# Nanobody substitutions at the strand face of a FixH family protein

The only cysteine in this FixH family protein from Actinomycetota sits on a strand, beside a leucine from a neighbouring strand. Acidic residues and loops border this nonpolar patch, against which a nanobody was modelled. All structures and outcomes described here were computed, and no affinity was measured.

Target sequence, possibly a single domain: MVVSEPDPAYDVELQDIPSTRVIAYRLAVTRNGEPVTGAQVCLSADMTGMSAMGVTDDAVEVDTGIYEVAVRFAMAGPWDGTVLVSEGGAEPIAVPLSFDVSR

Starting nanobody: EVQLVESGGGVVQPGGSLRLSCVASRIDVRRSIMAWYRQTPGNQRDWLATILSESFKAYADSVKGRFTVSRDNAKNTVYLQMNSLRPEDTALYYCRDREDGYWGQGTLVTVSS

Predicted starting complex, target first:
């Protein structure tokens, strides 16, 4: 039996260009187009095919619906990530996020 | 394929405690989104707790303050510490690797009044 998936109304936008030299990244989290405030947010990402290069960080809300993570992407290339969003007592929503990291 | 084996269930009186274990193979629990659920007959599985890291742990309101999720990366094992158990906690308890969506066989917890 397949358990139902997270609510598709959530969206996450990475607001900074990922590079090996940038160590702070902002994530805009929305539900049905509205900012999600007060949530617990975490980014987990791995370089495609190289899980040993992965990063994980819990975000800090720095503005309404804007969450900042402190991560260093060790290598340029494609990365696959998941952003977990947890709102008071509900099962965390997993939002996939794929991106390229530049030098 | 991912294999998850739950254990530690049993019969306990109200107010008692149990620790459930979920031993994983073919995944690294350190970097996996792991979660606990429970199910009673005729009902959908209810989410209880999720762990991604020592600082990212989330709980359903029904168990917050009584249940604690943790992991031991060296043993590739996730735990659910259940305290102050109530008869309504009687259920079959499952762990899940969220990325792959597979379930373990479950471990039965019975809290008898």
């Amino acid at each position: 039996m397949v358990v139902s998936e997270p609510d598709p109304a959530y969206d996450v936008e990475l607001q900074d260009i990922p590079s090996t030299r940038v160590i702070a990244y902002r994530l805009a989290v929305t539900r049905n187009g509205e900012p999600v405030t007060g949530a617990q947010v975490c980014l987990s990402a791995d370089m495609t095919g190289m899980s040993a290069m992965g990063v994980t960080d819990d975000a800090v809300e720095v503005d309404t619906g804007i969450y900042e993570v402190a991560v260093r992407f060790a290598m340029a290339g494609p990365w696959d990530g998941t952003v977990l969003v947890s709102e008071g007592g509900a099962e965390p929503i997993a939002v996939p996020l794929s991106f390229d990291v530049s030098r | 394929e991912v294999q998850l084996v739950e254990s530690g269930g049993g019969v306990v009186q109200p107010g008692g405690s149990l620790r459930l274990s979920c031993v994983a193979s073919r995944i690294d629990v350190r970097r996996s989104i792991m979660a606990w659920y429970r199910q009673t007959p005729g009902n959908q599985r209810d989410w209880l707790a999720t762990i991604l890291s020592e600082s990212f742990k989330a709980y359903a309101d029904s168990v917050k303050g009584r249940f604690t999720v943790s992991r031991d990366n060296a043993k590739n094992t996730v735990y659910l510490q259940m305290n102050s158990l109530r008869p309504e906690d009687t259920a079959l308890y499952y762990c899940r690797d969220r990325e792959d969506g597979y379930w373990g066989q479950g471990t039965l917890v019975t809290v008898s009044s």

Numbering runs sequentially along each chain rather than following an antibody scheme. Initially, binder L52 and F56 in CDR2 covered target C42 and L84. Binder R31 in CDR1 formed a salt bridge with target D46, and R98 in CDR3 formed another with target E91. Every mutant was made from and compared with the best design so far, called the incumbent. Substitutions always refer to the binder.

## 1. F56Y

F56Y was predicted to weaken binding. The CDR2 phenylalanine had rested against target Q40, V41, C42, L84 and P92. Tyrosine adds only a hydroxyl, but the mutant could not be placed reliably on the target, so its contacts offered no explanation.

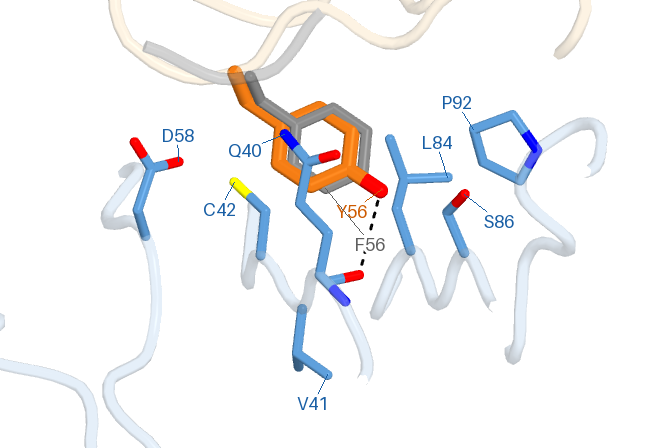
F56Y near target Q40, C42, L84 and P92, with the old side chain gray, the new one orange and target residues blue. Each close-up shows one of several predicted models, with close polar atoms joined by dashes; the description keeps to bonds found in a majority of the models.

## 2. L52F

With L52F, predicted binding was essentially unchanged. Leucine and phenylalanine both lay against target C42, S44, T56 and L84, suggesting that this CDR2 position had room for a ring but gained nothing from it. Leucine was retained.

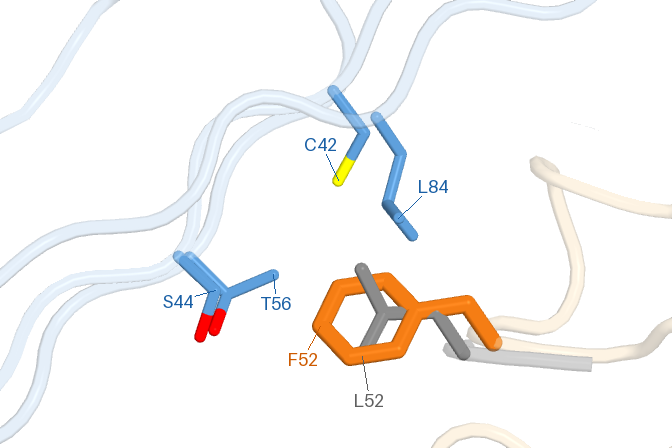
L52F beside target C42, S44, T56 and L84.

## 3. E99S

E99S was predicted to bind far better and became the incumbent. The CDR3 glutamate had only grazed target T82, whereas serine settled against target M1. Binder R31 exchanged its hydrogen bond to the target S51 backbone for bonds to S44 and T56, while binder L52 left target T56. A small, neutral residue may have let the nanobody seat better than a long, acidic one with no partner.

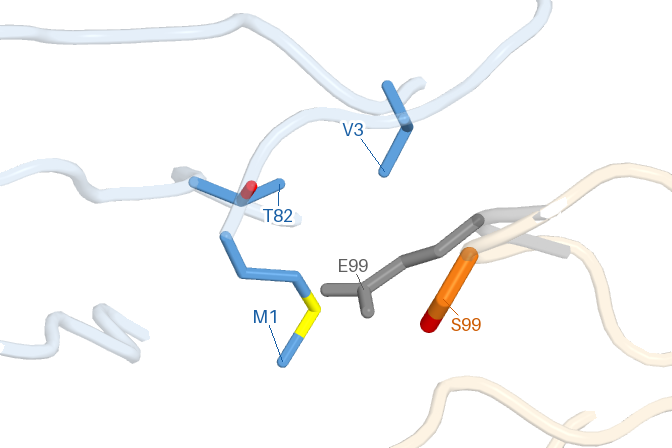
E99S with target M1, V3 and T82.

## 4. R31L+L52Y

R31L+L52Y was expected to be a much weaker binder, and its placement on the target was uncertain. Leucine could supply neither the salt bridge from R31 to target D46 nor the hydrogen bonds to target S44 and T56. Tyrosine also brought a polar group toward target C42 and L84, so either substitution could have contributed.

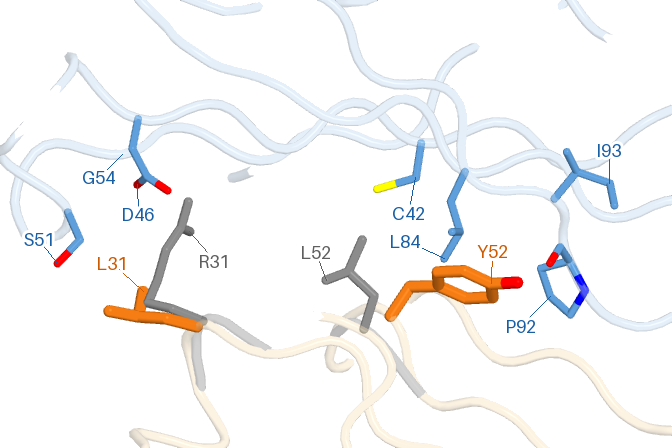
R31L+L52Y laid onto the earlier design's pose, near target C42, D46 and L84.

## 5. S53G+A58V

Predicted binding improved with S53G+A58V, and both CDR2 substitutions joined E99S in the incumbent. Position 53 remained peripheral, brushing target T56 instead of D58. Alanine 58 had reached only target P92, but the branched valine also met Q40 and S86, and framework W47 gained target G89. Fuller packing was a plausible cause, although a contribution from the flexible glycine could not be excluded.

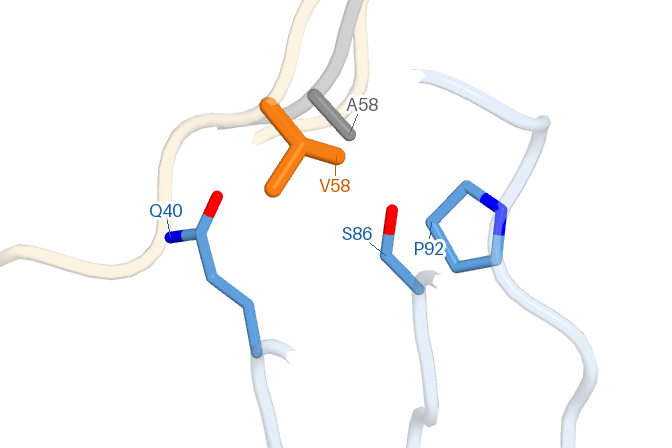
A58V with target Q40, S86 and P92.

## 6. I33L

I33L left predicted binding about the same and was not adopted. The CDR1 leucine kept isoleucine's contacts with target M1 and L84 and added V3. Binder R98 gained backbone hydrogen bonding with target S4, but R31 lost its bond to the target A45 backbone, and L52 traded target C42 for M1. These shifts may have cancelled out.

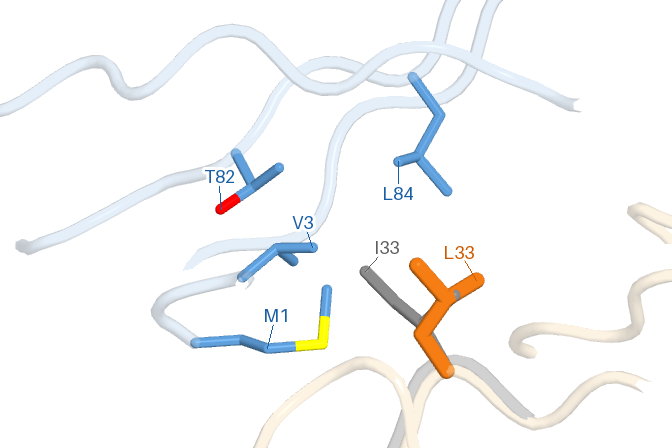
I33L among target M1, V3, T82 and L84.

## 7. R98I

R98I was expected to hurt binding. Arginine had paired with target E91 and donated a hydrogen bond to the target P92 backbone. The short, nonpolar isoleucine could do neither and only skimmed target S4 and E91, which probably accounted for the decline.

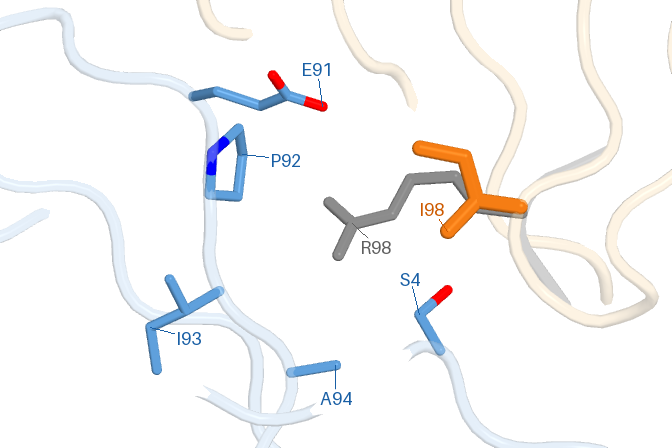
R98I near target S4, E91 and P92.

## 8. R98F

For R98F, predicted binding was sharply reduced. The ring lay against target S4, but the links to target E91 and P92 were gone. Nonpolar bulk appeared to be a poor replacement for a charged hydrogen-bond donor beside this acidic loop.

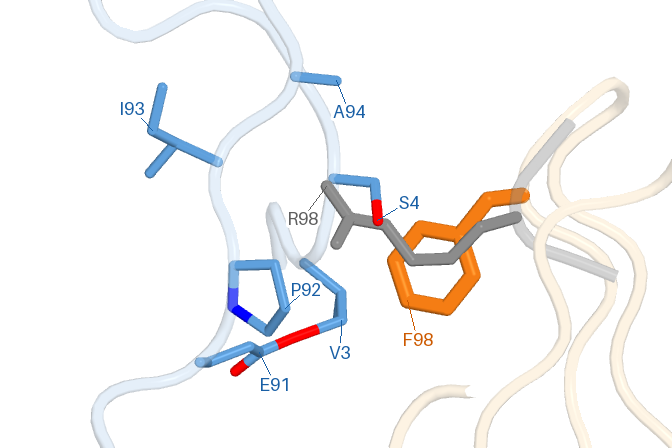
R98F near target V3, S4, E91 and P92.

## 9. R31Y+D100F

R31Y+D100F was predicted to bind worse. Tyrosine kept contact with target G54 and made a backbone hydrogen bond to S44, but lost arginine's links to A45, D46 and T56. In CDR3, D100 had lacked a steady partner, and phenylalanine only brushed target M1 and V2. Binder V58 also left target Q40 and S86. Despite some new contacts elsewhere, the lost arginine network seemed the likelier cause.

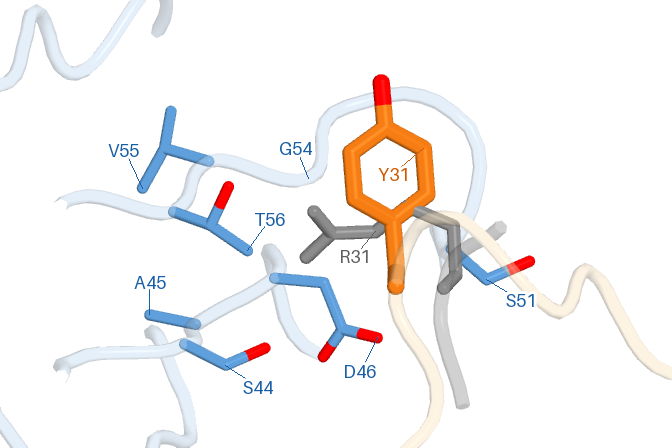
R31Y with target S44, A45, D46, G54 and T56.

## 10. S99Y

S99Y was predicted to weaken binding greatly. Serine had sat lightly against target M1, V2 and V3 in the incumbent, whereas tyrosine merely grazed T82. Binder R96 gained target V2, but R31 lost its bonds to target A45 and T56. Like the original glutamate, a large side chain here may have disturbed the seating of the nanobody.

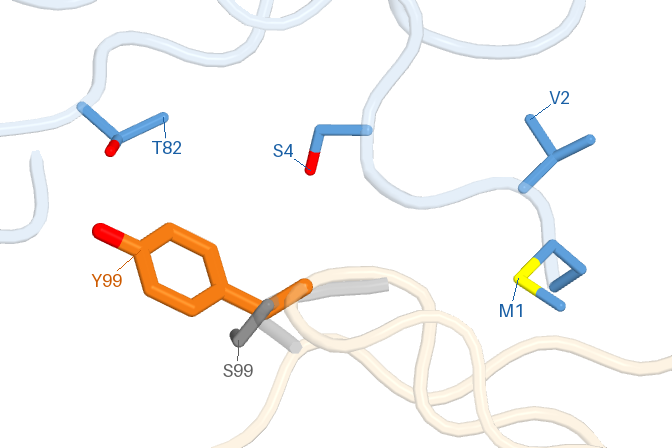
S99Y near target M1, V2, S4 and T82.

## 11. F56Y

When F56Y was introduced into the current incumbent, predicted binding was about unchanged, and phenylalanine stayed. Tyrosine preserved packing with target Q40, V41, C42 and L84 but lost P92. It hydrogen-bonded to the target Q40 backbone, while the backbone bond to target D58 gave way to packing. The contrast with mutant 1 suggested that tolerance depended on the surrounding sequence.

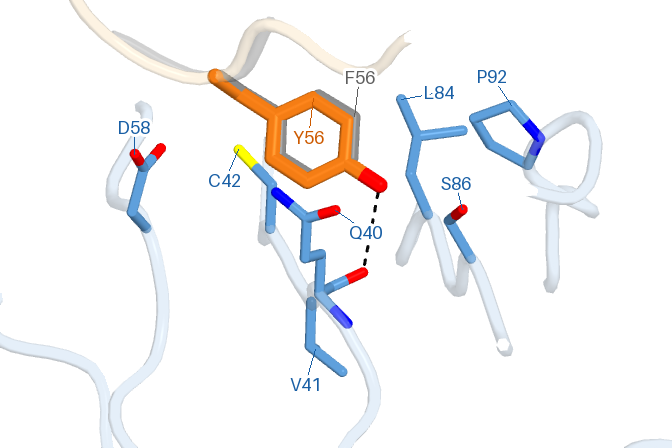
F56Y with target Q40, C42, D58, L84 and P92.

## 12. R98I+S99D

R98I+S99D was expected to be a weaker binder. Neither new residue held a steady contact, so the bonds to target E91 and P92 and the light touch on the target's N-terminus all disappeared. R98I alone had already reduced predicted binding, leaving the aspartate's effect unclear.

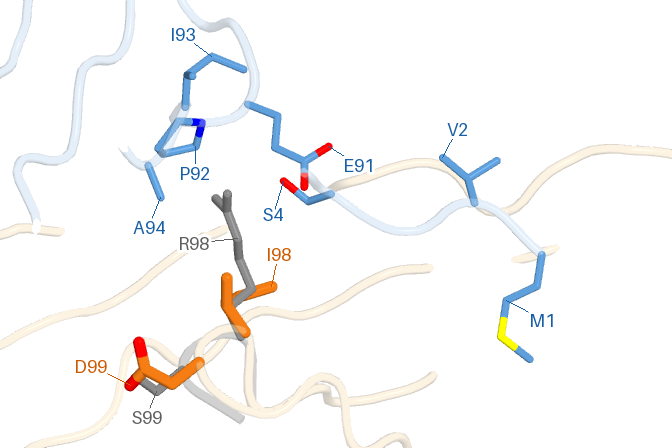
R98I+S99D near target M1, V2, E91 and P92.

## 13. F56T+R98K

F56T+R98K was predicted to bind far worse. Of the broad patch under the phenylalanine, the small threonine reached only target C42. Lysine preserved the salt bridge to target E91 but not the bond to the P92 backbone. Binder I33 also left target L84, and R31 lost target A45 and T56. The two substitutions' shares could not be separated.

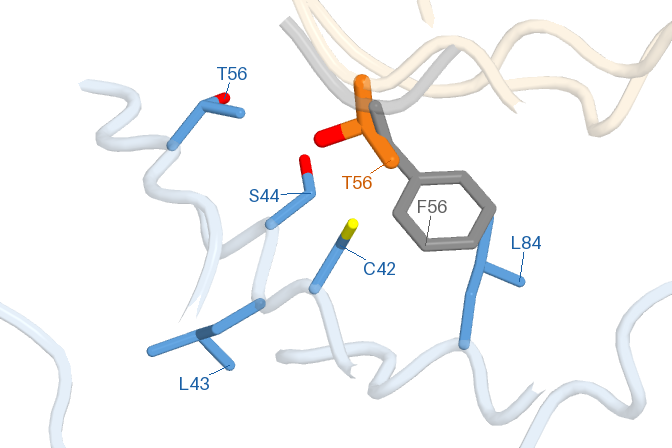
F56T near target C42, S44, T56 and L84, with the old binder laid onto the new pose.

## 14. I33G+R98K

Predicted binding fell steeply with I33G+R98K. Glycine gave up isoleucine's packing on target M1 and scarcely reached L84, while lysine again kept only the E91 salt bridge. The hydrogen bonds of binder R31 rearranged, and W47 lost target G89. Positive charge at 98 was thus insufficient in this combination, although lysine was never tested alone.

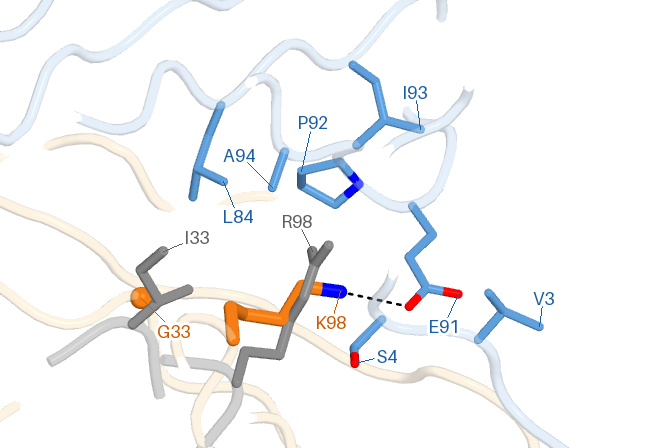
I33G+R98K with target L84, E91 and P92.

## 15. D100F

D100F made no appreciable difference to predicted binding and was not kept. Aspartate had no steady contact, and phenylalanine just brushed target V2, while binder R98 gained a backbone hydrogen bond to target S4. This tolerance pointed to R31Y as the main liability in mutant 9.

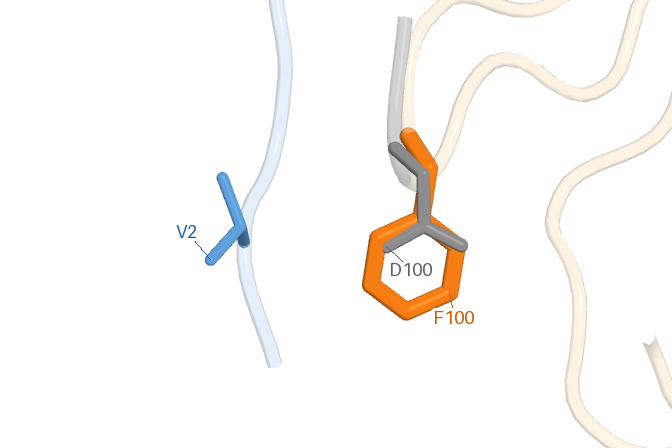
D100F beside target V2.

## 16. L52P+F56W

L52P+F56W was expected to hurt binding. Proline kept target L84 but lost C42 and S44. Tryptophan packed against target Q40, V41, C42 and D58, without phenylalanine's contacts to L84 and P92. Binder R31 also lost target A45 and T56. Together, a rigid residue and a larger ring may have spoiled the fit of CDR2.

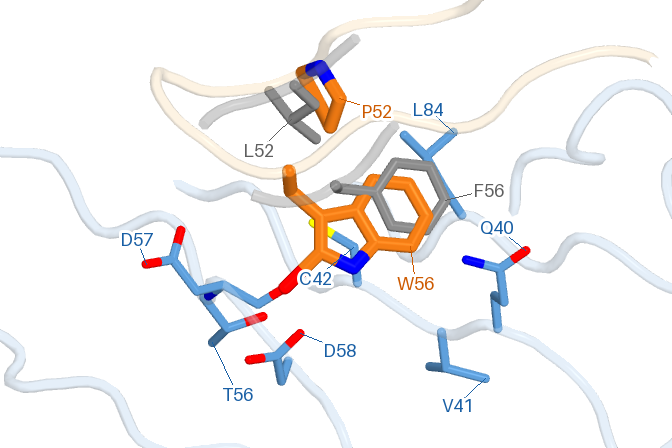
L52P+F56W with target Q40, C42, D58 and L84.

## 17. R31Y+G53A

R31Y+G53A reduced predicted binding. Tyrosine again contacted target S44 and G54 without replacing arginine's bonds to A45, D46 and T56. Glycine had grazed target T56, and alanine added only glancing contacts with C42, D57 and D58. The resemblance to mutant 9 implicated the loss of arginine, without clearing the alanine.

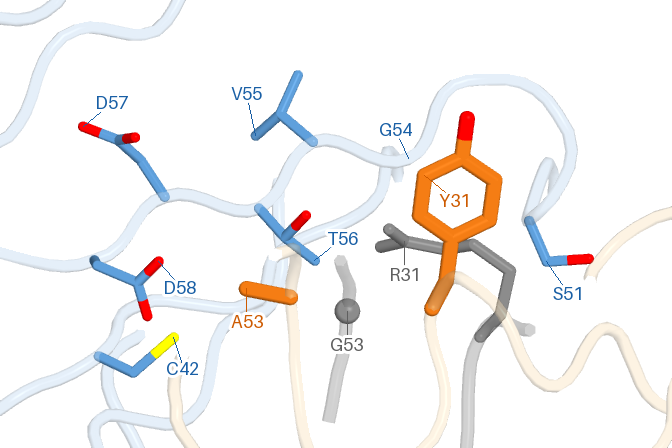
R31Y+G53A near target C42, G54, T56 and D58.

## 18. I33S

I33S was predicted to bind worse. The small, polar serine lost target M1 and made only faint contact with L84. Since leucine had been tolerated, this position appeared to need enough aliphatic bulk to reach those hydrophobic partners.

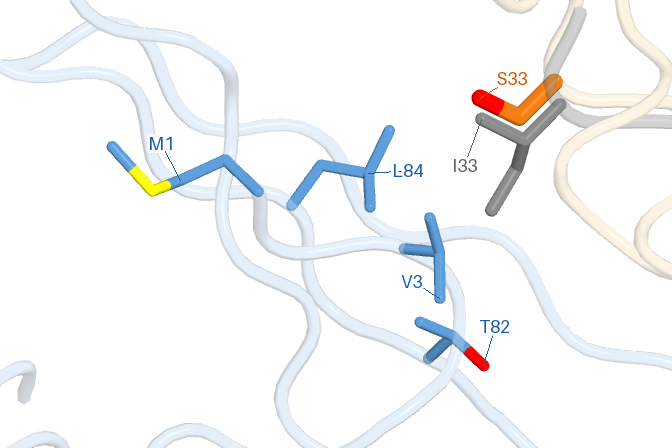
I33S among target M1, V3, T82 and L84.

## 19. V58W+S99V

V58W+S99V was predicted to weaken binding. Tryptophan kept target Q40 and P92, hydrogen-bonded to Q40 and exchanged S86 for C42 and L84. Valine 99 replaced serine's light N-terminal contacts with a backbone hydrogen bond to target S4. However, binder W47, L52 and S55 lost target G89, C42 and D58, respectively. The added bulk may have displaced neighbours, though neither substitution was isolated.

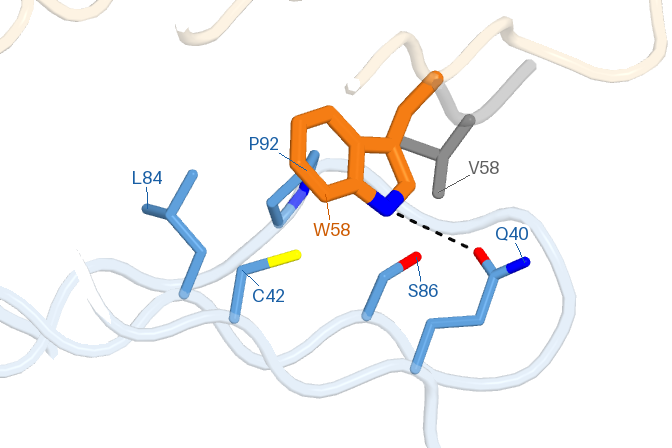
V58W with target Q40, C42, L84, S86 and P92.

## The resulting design and its interface

The best design was mutant 5, carrying S53G+A58V+E99S. Its interface was modelled with confidence, and it was predicted to bind far better than the starting nanobody.

Final nanobody: EVQLVESGGGVVQPGGSLRLSCVASRIDVRRSIMAWYRQTPGNQRDWLATILGESFKVYADSVKGRFTVSRDNAKNTVYLQMNSLRPEDTALYYCRDRSDGYWGQGTLVTVSS

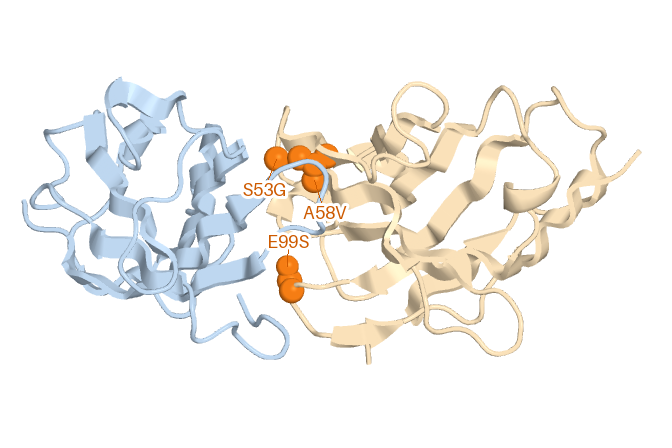
The final complex, with the target pale blue, the binder pale orange and side chains that differ from the start as orange spheres.

The predictions favored a hydrophobic centre flanked by arginines. Binder R31 engaged target D46, S44, A45 and T56, while R98 joined target E91 and the P92 backbone. Both positions appeared to need positive charge combined with hydrogen bonding, and every mutant replacing either arginine had reduced predicted binding.

Over target C42 and L84, the models favored leucine or phenylalanine at binder position 52, phenylalanine at 56 (tyrosine was tolerated in the improved background), and isoleucine or leucine at 33. Valine at 58, introduced with glycine at 53, extended the packing around target P92. Binder Y37, W47, T50 and S55 also contributed contacts but were never varied.

Near the target's N-terminus, the predictions preferred a small, neutral serine at binder position 99 and were indifferent to phenylalanine at 100. They argued against large or acidic residues at 99, small side chains at 33 or 56, and trading either arginine for nonpolar bulk.